# Reading a Nanobody Interface, One Replacement at a Time

The target is a winged helix-turn-helix protein from Archaea, possibly one domain of a longer chain. Folds of this family commonly bind DNA. The binder is a nanobody, numbered here sequentially along its chain.

Target sequence: MDDQDLKILGAMNAISPMSFVSPIEVNDIVKLNKMDLGDRLMLMKKLGYVDIITRDFVSSNTLPNFIAKIKLTDLGRRALKEI

Starting nanobody sequence: QVQLVESGGGLVQPGGSLRLSCAASGSIGSFNIMGWYRQAPGKQRELVAHILSTGSANYADSVKGRFTISRDNAKNTVYLQMNSLKPEDTAVYYCNERSFDSVSGIIVPARDGDSWGQGTQVTVSS

The two are predicted to dock like this:
């Protein structure tokens, strides 16, 4: 978990701490390359900080790696409180 | 700390249009999210649409294609254009604002709780 990952979690928390949010809206805040954002989100899912919904197609509402919606877990929210 | 004044509600026939406005004043953060929620009698308050200070907008599925949220950052005002209104849209509409600070690039709430308007009634009835 580096500083950029914490910025992603912070943006998710700002949009909605308890609900699925758009990774496109998150990226409007953090302004990453969409592939880099997708890769970071998949790793954070494996580590338990986020939940991810994917689709079987890419659209204007998905990242190139098919991520469509993302949500903070309790662990993700706790990581933000430690800063 | 932030005061919200809503306007634009009223009685309209099905298929009609209304435009809601919400002007924010007070200590508005450099980043905020403004939006509209609605509550019909006996139901929980639900998100209708919100818009980030960056301009990014999101909508409830029930209003997509019919409602448009916009903002004028210079006036700290958010608008909701409601077209093709249906009886199901009948509710009290509340403006909401959430302000944020940045701590080393991480967006955090600027204060406890949201700011809410007093509500404006929208009634869609023949």
């Amino acid at each position: 978990m580096d500083d950029q990952d914490l910025k992603i979690l912070g943006a998710m928390n700002a949009i909605s701490p308890m609900s699925f949010v758009s990774p496109i809206e998150v990226n409007d805040i953090v302004k990453l390359n969409k592939m880099d954002l997708g890769d970071r989100l998949m790793l954070m899912k494996k580590l338990g900080y986020v939940d991810i919904i994917t689709r079987d197609f890419v659209s204007s509402n998905t990242l190139p790696n098919f991520i469509a919606k993302i949500k903070l877990t309790d662990l993700g929210r706790r990581a933000l409180k430690e800063i | 700390q932030v005061q919200l004044v809503e306007s634009g509600g009223g009685l309209v026939q099905p298929g009609g249009s209304l435009r809601l406005s919400c002007a924010a004043s007070g200590s508005i953060g450099s980043f905020n999210i403004m939006g509209w929620y609605r509550q019909a009698p006996g139901k929980q308050r639900e998100l209708v649409a919100h818009i980030l200070s960056t301009g990014s907008a999101n909508y409830a599925d029930s209003v997509k294609g019919r409602f448009t949220i916009s903002r004028d950052n210079a006036k700290n005002t958010v608008y909701l254009q409601m077209n093709s209104l249906k009886p199901e849209d009948t509710a009290v509409y509340y403006c909401n604002e959430r302000s944020f600070d940045s701590v080393s690039g991480i967006i955090v709430p600027a204060r406890d709780g949201d700011s809410w308007g007093q509500g404006t009634q929208v009634t869609v009835s023949s």

All structures here are computer models, and whether each change helps or hurts binding is likewise a computed prediction that no experiment has confirmed.

In the starting model, the nanobody sits mostly against the target's helices. From CDR1, Phe31 rests on the target's Ile29. From CDR2, His50 hydrogen-bonds to Glu25 and Thr54 to Asp28, while Leu52 covers Glu25 and Ile29, Ser56 lies against Asp28 and Asn58 against Glu25. From CDR3, the Arg98 side chain hydrogen-bonds to the backbone of Ala14 and Ile15, Phe100 meets Ala14, Ile106 nestles among Leu6, Lys7 and Ile83, and Ile107 touches Ala14 and Ile29.

Each step tests replacements on the incumbent, the best design so far.

## Step 1: Ser56Asp, Asn58Asp, Phe100Met

There is budget only for variants that improve predicted binding. Do Ser56Asp, Asn58Asp and Phe100Met together qualify? In the binder, Ser56 lies against the target's Asp28, Asn58 against Glu25 and Phe100 against Ala14.

They don't; predicted binding goes down, and the incumbent stays. The model finds no dependable placement for this variant, so its new contacts can't be read. A likely reason is charge: two new acids would face a target surface that is already acidic. The share due to Phe100Met is unknown.

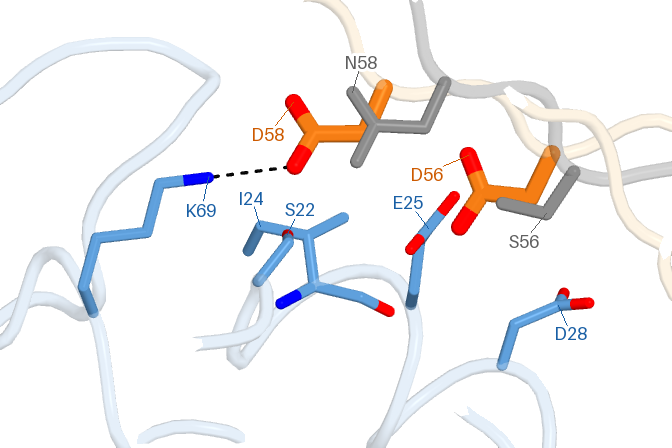
Close-up of Ser56Asp and Asn58Asp, with the old side chains gray, the new ones orange and target residues, including Glu25 and Asp28, blue. Each close-up shows one of several predicted models, with close polar atoms joined by dashes; some don't hold up in repeat predictions, and the text doesn't count them.

## Step 2: Ile28Thr, Ser30Trp, Thr54Asp

What verdict would you give Ile28Thr, Ser30Trp and Thr54Asp for binding the target? Binder residues Ile28 and Ser30 have no steady contact with it, whereas Thr54 hydrogen-bonds to the target's Asp28.

Strongly unfavourable; binding is predicted to fall a long way, and the incumbent stays. Again the docking is too uncertain to read. Thr54Asp probably contributes, since it sets one negative charge against another, but the three replacements are not separated.

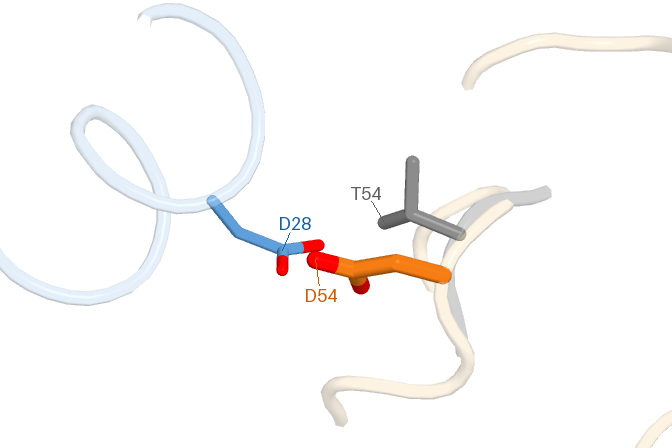
Close-up of Thr54Asp near the target's Asp28, with the variant laid onto the earlier design's pose.

## Step 3: Phe31Met

Consider Phe31Met alone. Binder Phe31 rests on the target's Ile29. Does the replacement raise, lower or preserve predicted binding?

It lowers it, by a large margin, and the incumbent stays. No trustworthy pose emerges. Methionine is still hydrophobic, so greasiness alone doesn't seem to be enough here; the flat aromatic ring probably matters too.

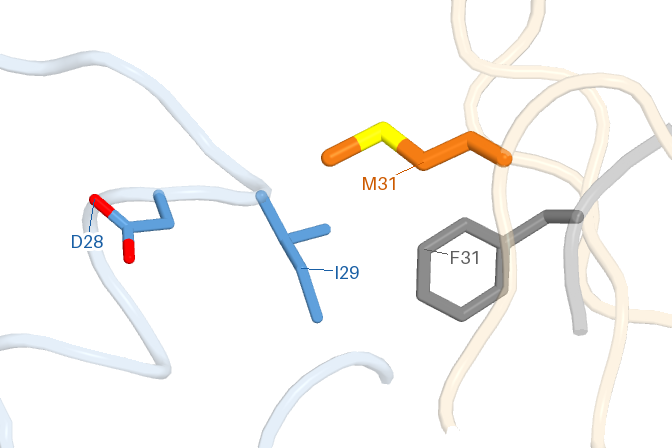
Close-up of Phe31Met, with the target's Asp28 and Ile29.

## Step 4: Ala57Gln

Suppose someone swaps in Gln for the binder's Ala57, a small CDR2 residue that only grazes the target's Glu25. Would that be an upgrade for predicted binding?

No, a downgrade, so the incumbent stays. The variant's pose is unreliable, and the old contact was too slight to explain the loss. The larger side chain may simply be hard to fit.

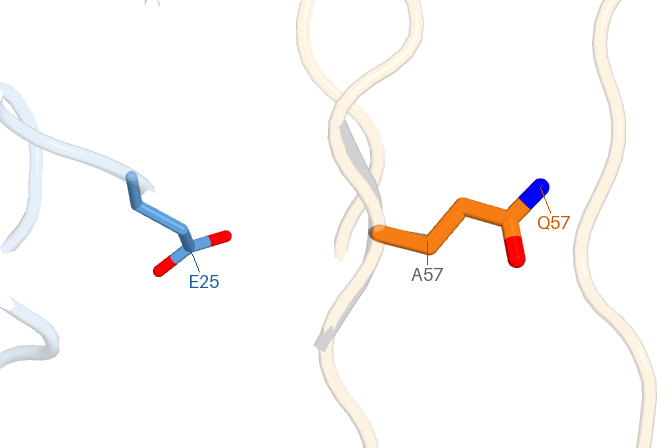
Close-up of Ala57Gln near the target's Glu25, with the variant laid onto the earlier design's pose.

## Step 5: Thr54Ala, Arg98Asn, Ser104Phe

Should the variant with Thr54Ala, Arg98Asn and Ser104Phe be considered a downgrade from the incumbent? Binder Thr54 hydrogen-bonds to the target's Asp28, the Arg98 side chain does so to the backbone of Ala14 and Ile15, and Ser104 just brushes Lys7.

Yes, a severe downgrade by prediction; the incumbent stays. The model can't place the variant with confidence. Alanine can't replace threonine's side-chain hydrogen bond, and asparagine is shorter than arginine, so lost polar contacts are a plausible cause, though not an isolated one.

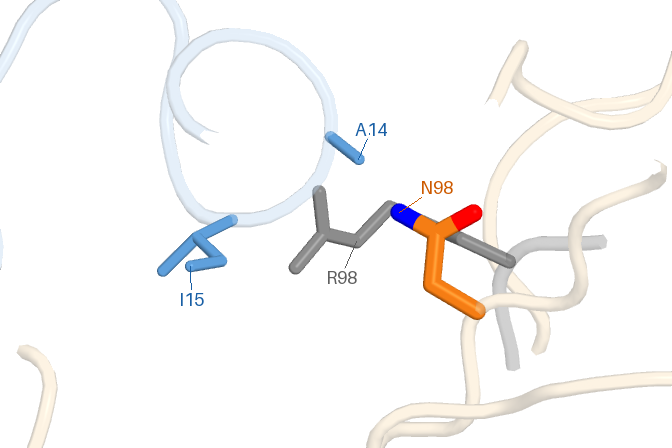
Close-up of Arg98Asn, with the target's Ala14 and Ile15.

## Step 6: Ser102Tyr

Only variants that improve predicted binding can be funded. Does Ser102Tyr qualify? Binder Ser102, in CDR3, has no steady contact with the target.

It qualifies; predicted binding goes up, and the variant becomes the incumbent. Tyr102 makes only a glancing contact with the target's Ile29, while the unchanged Ile107 now also reaches Gly10. The larger aromatic side chain may help by adding surface, but such modest contacts don't fully account for the gain.

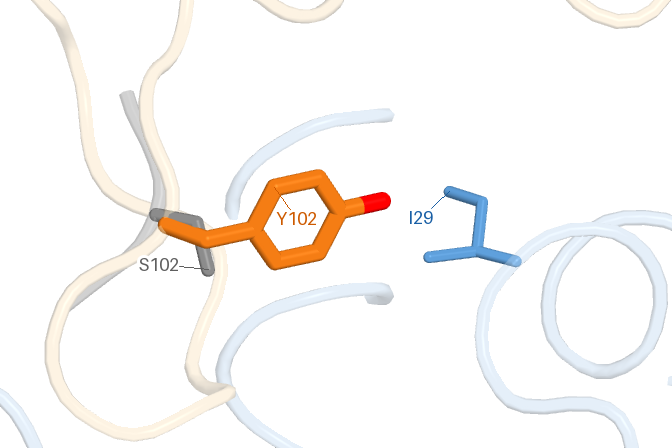
Close-up of Ser102Tyr, with the target's Ile29.

## Step 7: Thr54Ile, Asp112Gly

What verdict would you give Thr54Ile with Asp112Gly? Binder Thr54 both hydrogen-bonds to the target's Asp28 and lies against it; Asp112 has no steady contact.

Unfavourable; predicted binding goes down, and the incumbent stays. Ile54 turns to the target's Ile29, and Gly112 touches nothing steadily. Ser56 and Asn58 gain contacts with Glu25, the latter a hydrogen bond, and Tyr102 gains Lys7. Against that, Ile106 loses Leu6 and Lys7, and Ile107 loses Ala14. Isoleucine can't hydrogen-bond through its side chain, which may explain part of the loss.

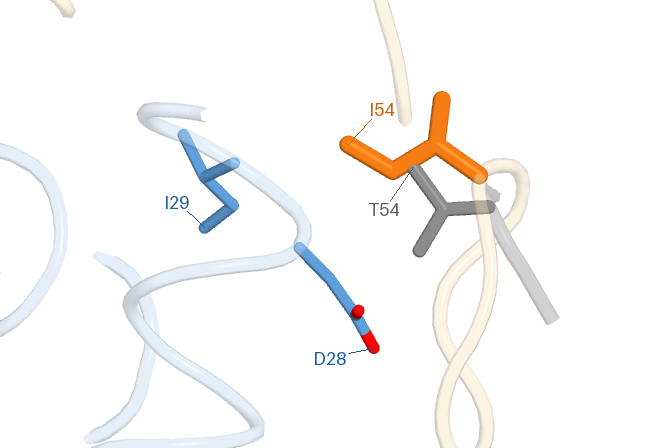
Close-up of Thr54Ile, with the target's Asp28 and Ile29.

## Step 8: Asn58Ser, Asp101Tyr, Ile107Leu

Consider Asn58Ser, Asp101Tyr and Ile107Leu together. Binder Asn58 now only skims the target's Glu25, Asp101 has no steady contact, and Ile107 lies on Gly10 and Ala14. Do they raise, lower or preserve predicted binding?

They raise it, and the variant becomes the incumbent. Leu107 covers Ala14 and Ile29, Ser58 still skims Glu25, and Tyr101 remains without steady contact. Thr54 loses its hydrogen bond to Asp28, so the gain comes despite a cost. Leucine's fit on a hydrophobic patch is one possible reason, but the three replacements can't be ranked.

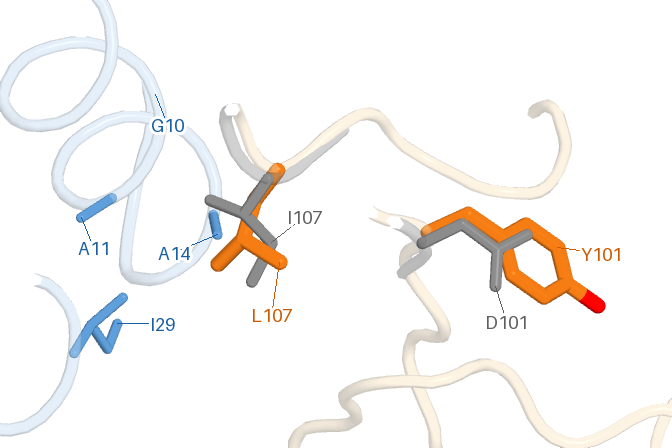
Close-up of Ile107Leu and Asp101Tyr, with the target's Gly10, Ala11, Ala14 and Ile29.

## Step 9: Ala57Gln, Tyr102Arg, Leu107Asn

Suppose someone swaps in Ala57Gln, Tyr102Arg and Leu107Asn. In the binder, Ala57 grazes the target's Glu25, Tyr102 grazes Ile29, and Leu107 covers Ala14 and Ile29. Would that be an upgrade?

No, a large predicted downgrade; the incumbent stays. The variant has no reliable pose. Asn107 would put a polar group against hydrophobic residues, a likely problem, although the other two replacements may share the blame.

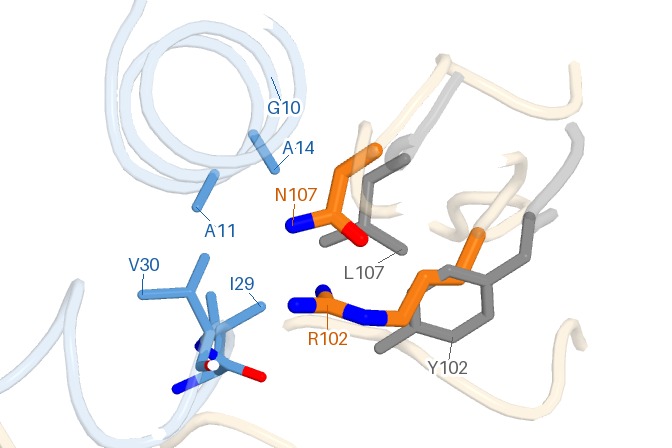
Close-up of Leu107Asn and Tyr102Arg near the target's Ala14 and Ile29, with the variant laid onto the earlier design's pose.

## Step 10: His50Tyr, Ser56Phe

Should the variant with His50Tyr and Ser56Phe be considered a downgrade from the incumbent? Binder His50 hydrogen-bonds to the target's Glu25, and Ser56 to Asp28.

No, a predicted upgrade, and it becomes the incumbent. Tyr50 keeps the hydrogen bond to Glu25 and also lies against that residue. Phe56 spreads over Ile24, Glu25 and Asp28, and Thr54 regains its hydrogen bond to Asp28. Two larger aromatic side chains probably bury more surface; which matters more is not yet clear.

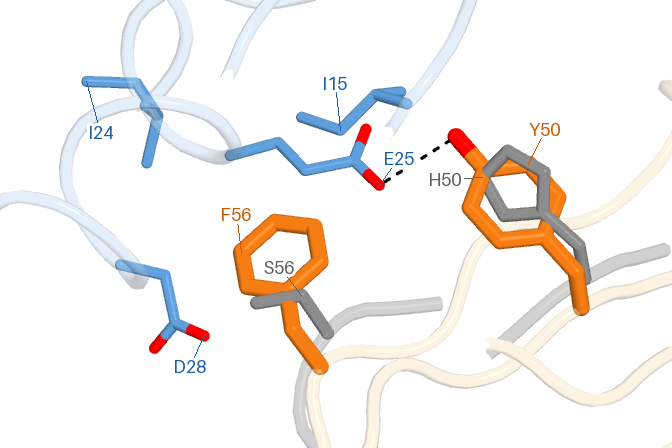
Close-up of Ser56Phe and His50Tyr, with the target's Ile15, Ile24, Glu25 and Asp28.

## Step 11: Leu52Ile

With budget only for predicted improvements, does Leu52Ile qualify? Binder Leu52 covers the target's Glu25 and Ile29.

It doesn't; predicted binding goes down, and the incumbent stays. Ile52 holds on to Ile29 but loses Glu25. The two side chains are equally greasy and the same size, so the difference probably lies in shape.

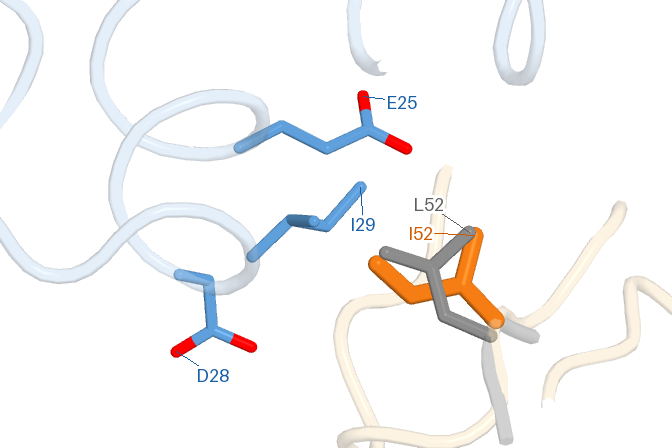
Close-up of Leu52Ile, with the target's Glu25, Asp28 and Ile29.

## Step 12: Phe56Ser

What verdict would you give Phe56Ser, which restores the earlier serine while keeping Tyr50? Binder Phe56 spreads over the target's Ile24, Glu25 and Asp28.

Unfavourable; predicted binding goes down, and the incumbent stays. Ser56 hydrogen-bonds to Asp28, and Tyr50 and Leu52 both gain Ile15, yet Thr54 loses its hydrogen bond to Asp28. The small serine probably can't make up for the phenylalanine's contact surface. This step isolates position 56, so Phe56 does appear to earn its place.

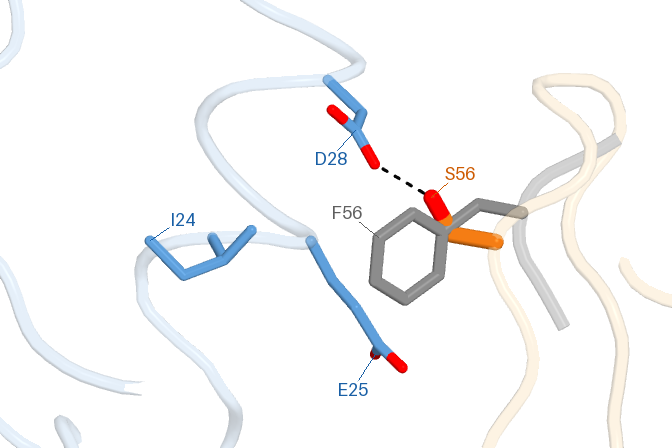
Close-up of Phe56Ser, with the target's Ile24, Glu25 and Asp28.

## Step 13: Thr54Ser, Leu107Gly, Pro109Leu

Consider Thr54Ser, Leu107Gly and Pro109Leu. Binder Thr54 hydrogen-bonds to the target's Asp28, Leu107 covers Ala14 and Ile29, and Pro109 grazes Asn13. Do they raise, lower or preserve predicted binding?

They lower it greatly, and the incumbent stays. The binder shifts on the target. Ser54 keeps its hydrogen bond and Leu109 reaches Ile29, but Gly107 merely brushes Lys7 and Ile106 loses Leu6 and Lys7. Glycine has no side chain to fill leucine's place, a likely factor within this mixed set.

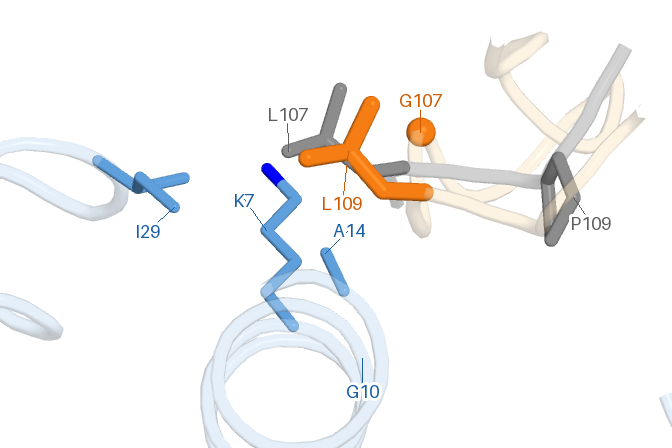
Close-up of Leu107Gly and Pro109Leu, with the target's Lys7, Gly10, Ala14 and Ile29 and the old binder laid onto the new pose.

## Step 14: Thr54Ser, Gly105Thr, Ile106Ser

Suppose someone swaps in Thr54Ser, Gly105Thr and Ile106Ser. Binder Thr54 hydrogen-bonds to the target's Asp28, Gly105 skims Lys7, and Ile106 nestles among Leu6, Lys7 and Ile83. Would that be an upgrade?

No, a large predicted downgrade; the incumbent stays. No dependable pose is found. Serine is small and polar where isoleucine was hydrophobic, so Ile106Ser is a reasonable suspect, but it is not tested alone.

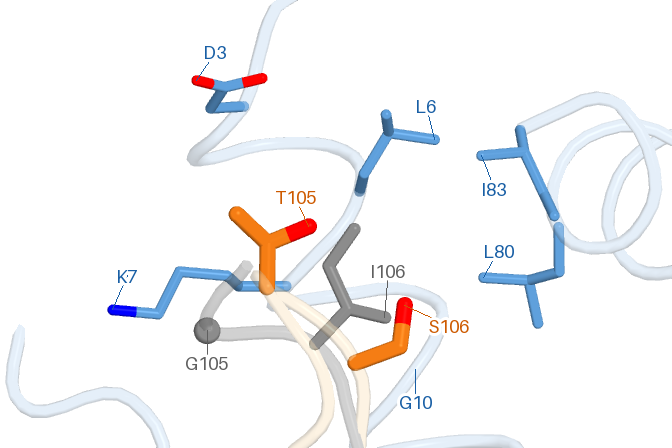
Close-up of Ile106Ser and Gly105Thr, with the target's Leu6, Lys7, Leu80 and Ile83 among the residues drawn.

## Step 15: Tyr50His, Gly105Gln

Should the variant with Tyr50His and Gly105Gln be considered a downgrade from the incumbent? Binder Tyr50 hydrogen-bonds to the target's Glu25 and lies against it; Gly105 skims Lys7.

No, essentially a lateral move by prediction, and the incumbent stays. His50 keeps only the hydrogen bond to Glu25, while Gln105 hydrogen-bonds to Lys7 and lies along it, and Ser58 gains a hydrogen bond to Glu25. The gains and the loss may roughly cancel.

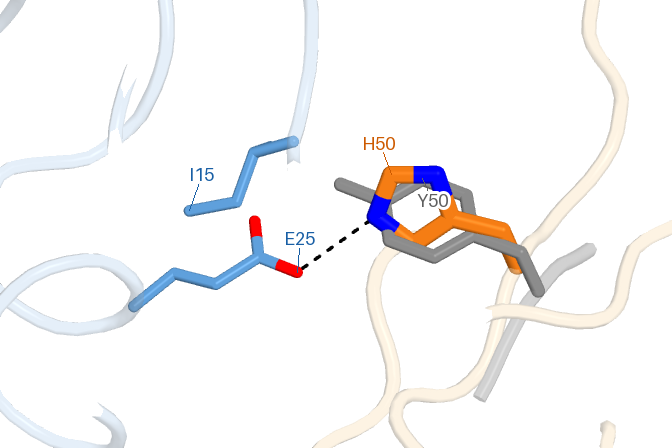
Close-up of Tyr50His, with the target's Ile15 and Glu25.

## Step 16: Ile33Leu, Thr54Glu

Does Ile33Leu with Thr54Glu qualify as a predicted improvement? Binder Ile33 grazes the target's Ala14 and Ile15, and Thr54 hydrogen-bonds to Asp28.

It doesn't; predicted binding drops sharply, and the incumbent stays. The pose can't be trusted. Glu54 would bring a negative charge towards Asp28, the probable main difficulty, though Ile33Leu is not ruled out.

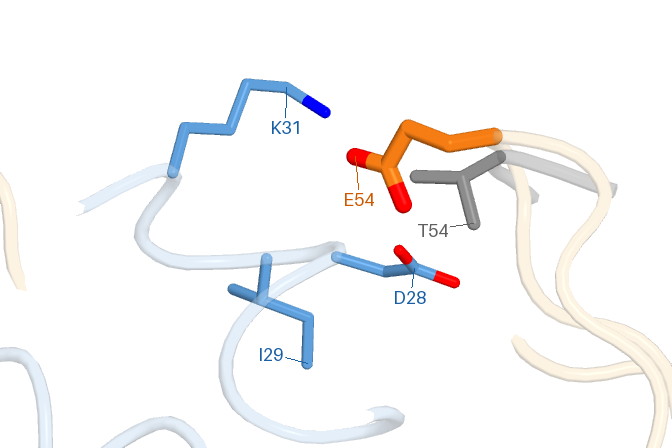
Close-up of Thr54Glu, with the target's Asp28, Ile29 and Lys31.

## Step 17: Tyr50Leu, Ile106Leu

What verdict would you give Tyr50Leu with Ile106Leu? Binder Tyr50 hydrogen-bonds to the target's Glu25 and lies against it; Ile106 nestles among Leu6, Lys7 and Ile83.

Strongly unfavourable; predicted binding falls far, and the incumbent stays. Leu50 only grazes Ile15 and Glu25, and Leu106 keeps Ile83 alone. Ile33 gains Ile15, Leu52 gains Asp28 and Ser58 gains a hydrogen bond to Glu25, evidently without compensating. Leucine's side chain can't hydrogen-bond to Glu25, which probably hurts, but the two replacements remain entangled.

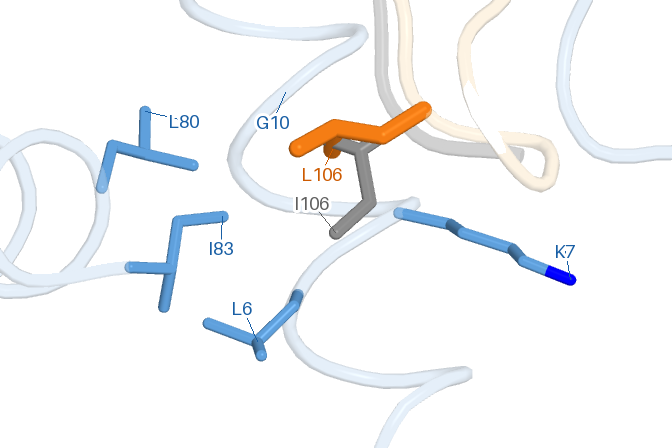
Close-up of Ile106Leu, with the target's Leu6, Lys7, Gly10, Leu80 and Ile83.

## What this target wants from a binder

The overall best is the design adopted at step 10. It differs from the start by His50Tyr, Ser56Phe, Asn58Ser, Asp101Tyr, Ser102Tyr and Ile107Leu, and is predicted to bind far better.

Final nanobody sequence: QVQLVESGGGLVQPGGSLRLSCAASGSIGSFNIMGWYRQAPGKQRELVAYILSTGFASYADSVKGRFTISRDNAKNTVYLQMNSLKPEDTAVYYCNERSFYYVSGILVPARDGDSWGQGTQVTVSS

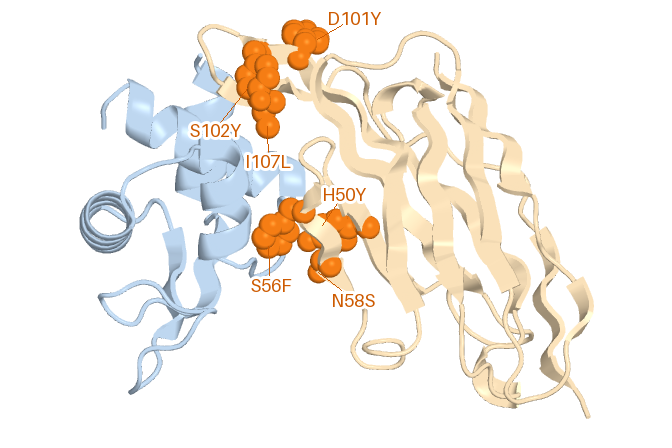
The whole final complex, with the target pale blue, the binder pale orange and the side chains that differ from the start shown as orange spheres.

The predictions favor a binder that pairs hydrophobic cover with a few well-placed polar contacts. The clearest evidence comes from single replacements: keep Phe31 and Leu52 over the target's Ile29, keep position 57 small, and place large aromatics at 56 and 102, although the contacts of Tyr102 explain little of its benefit.

Elsewhere the lessons are more tentative, because replacements came together. Position 50 seems to want an aromatic residue that can hydrogen-bond to Glu25; tyrosine and histidine both appear workable, leucine doesn't. Thr54 suits Asp28, and every variant that changed it lost. Arg98 and Phe100 look worth keeping, as do hydrophobic residues at 106 and 107: isoleucine at the first, leucine at the second.

Above all, avoid adding acids opposite Glu25 and Asp28, and avoid polar or very small side chains where CDR3 meets Leu6, Ala14, Ile29 and Ile83.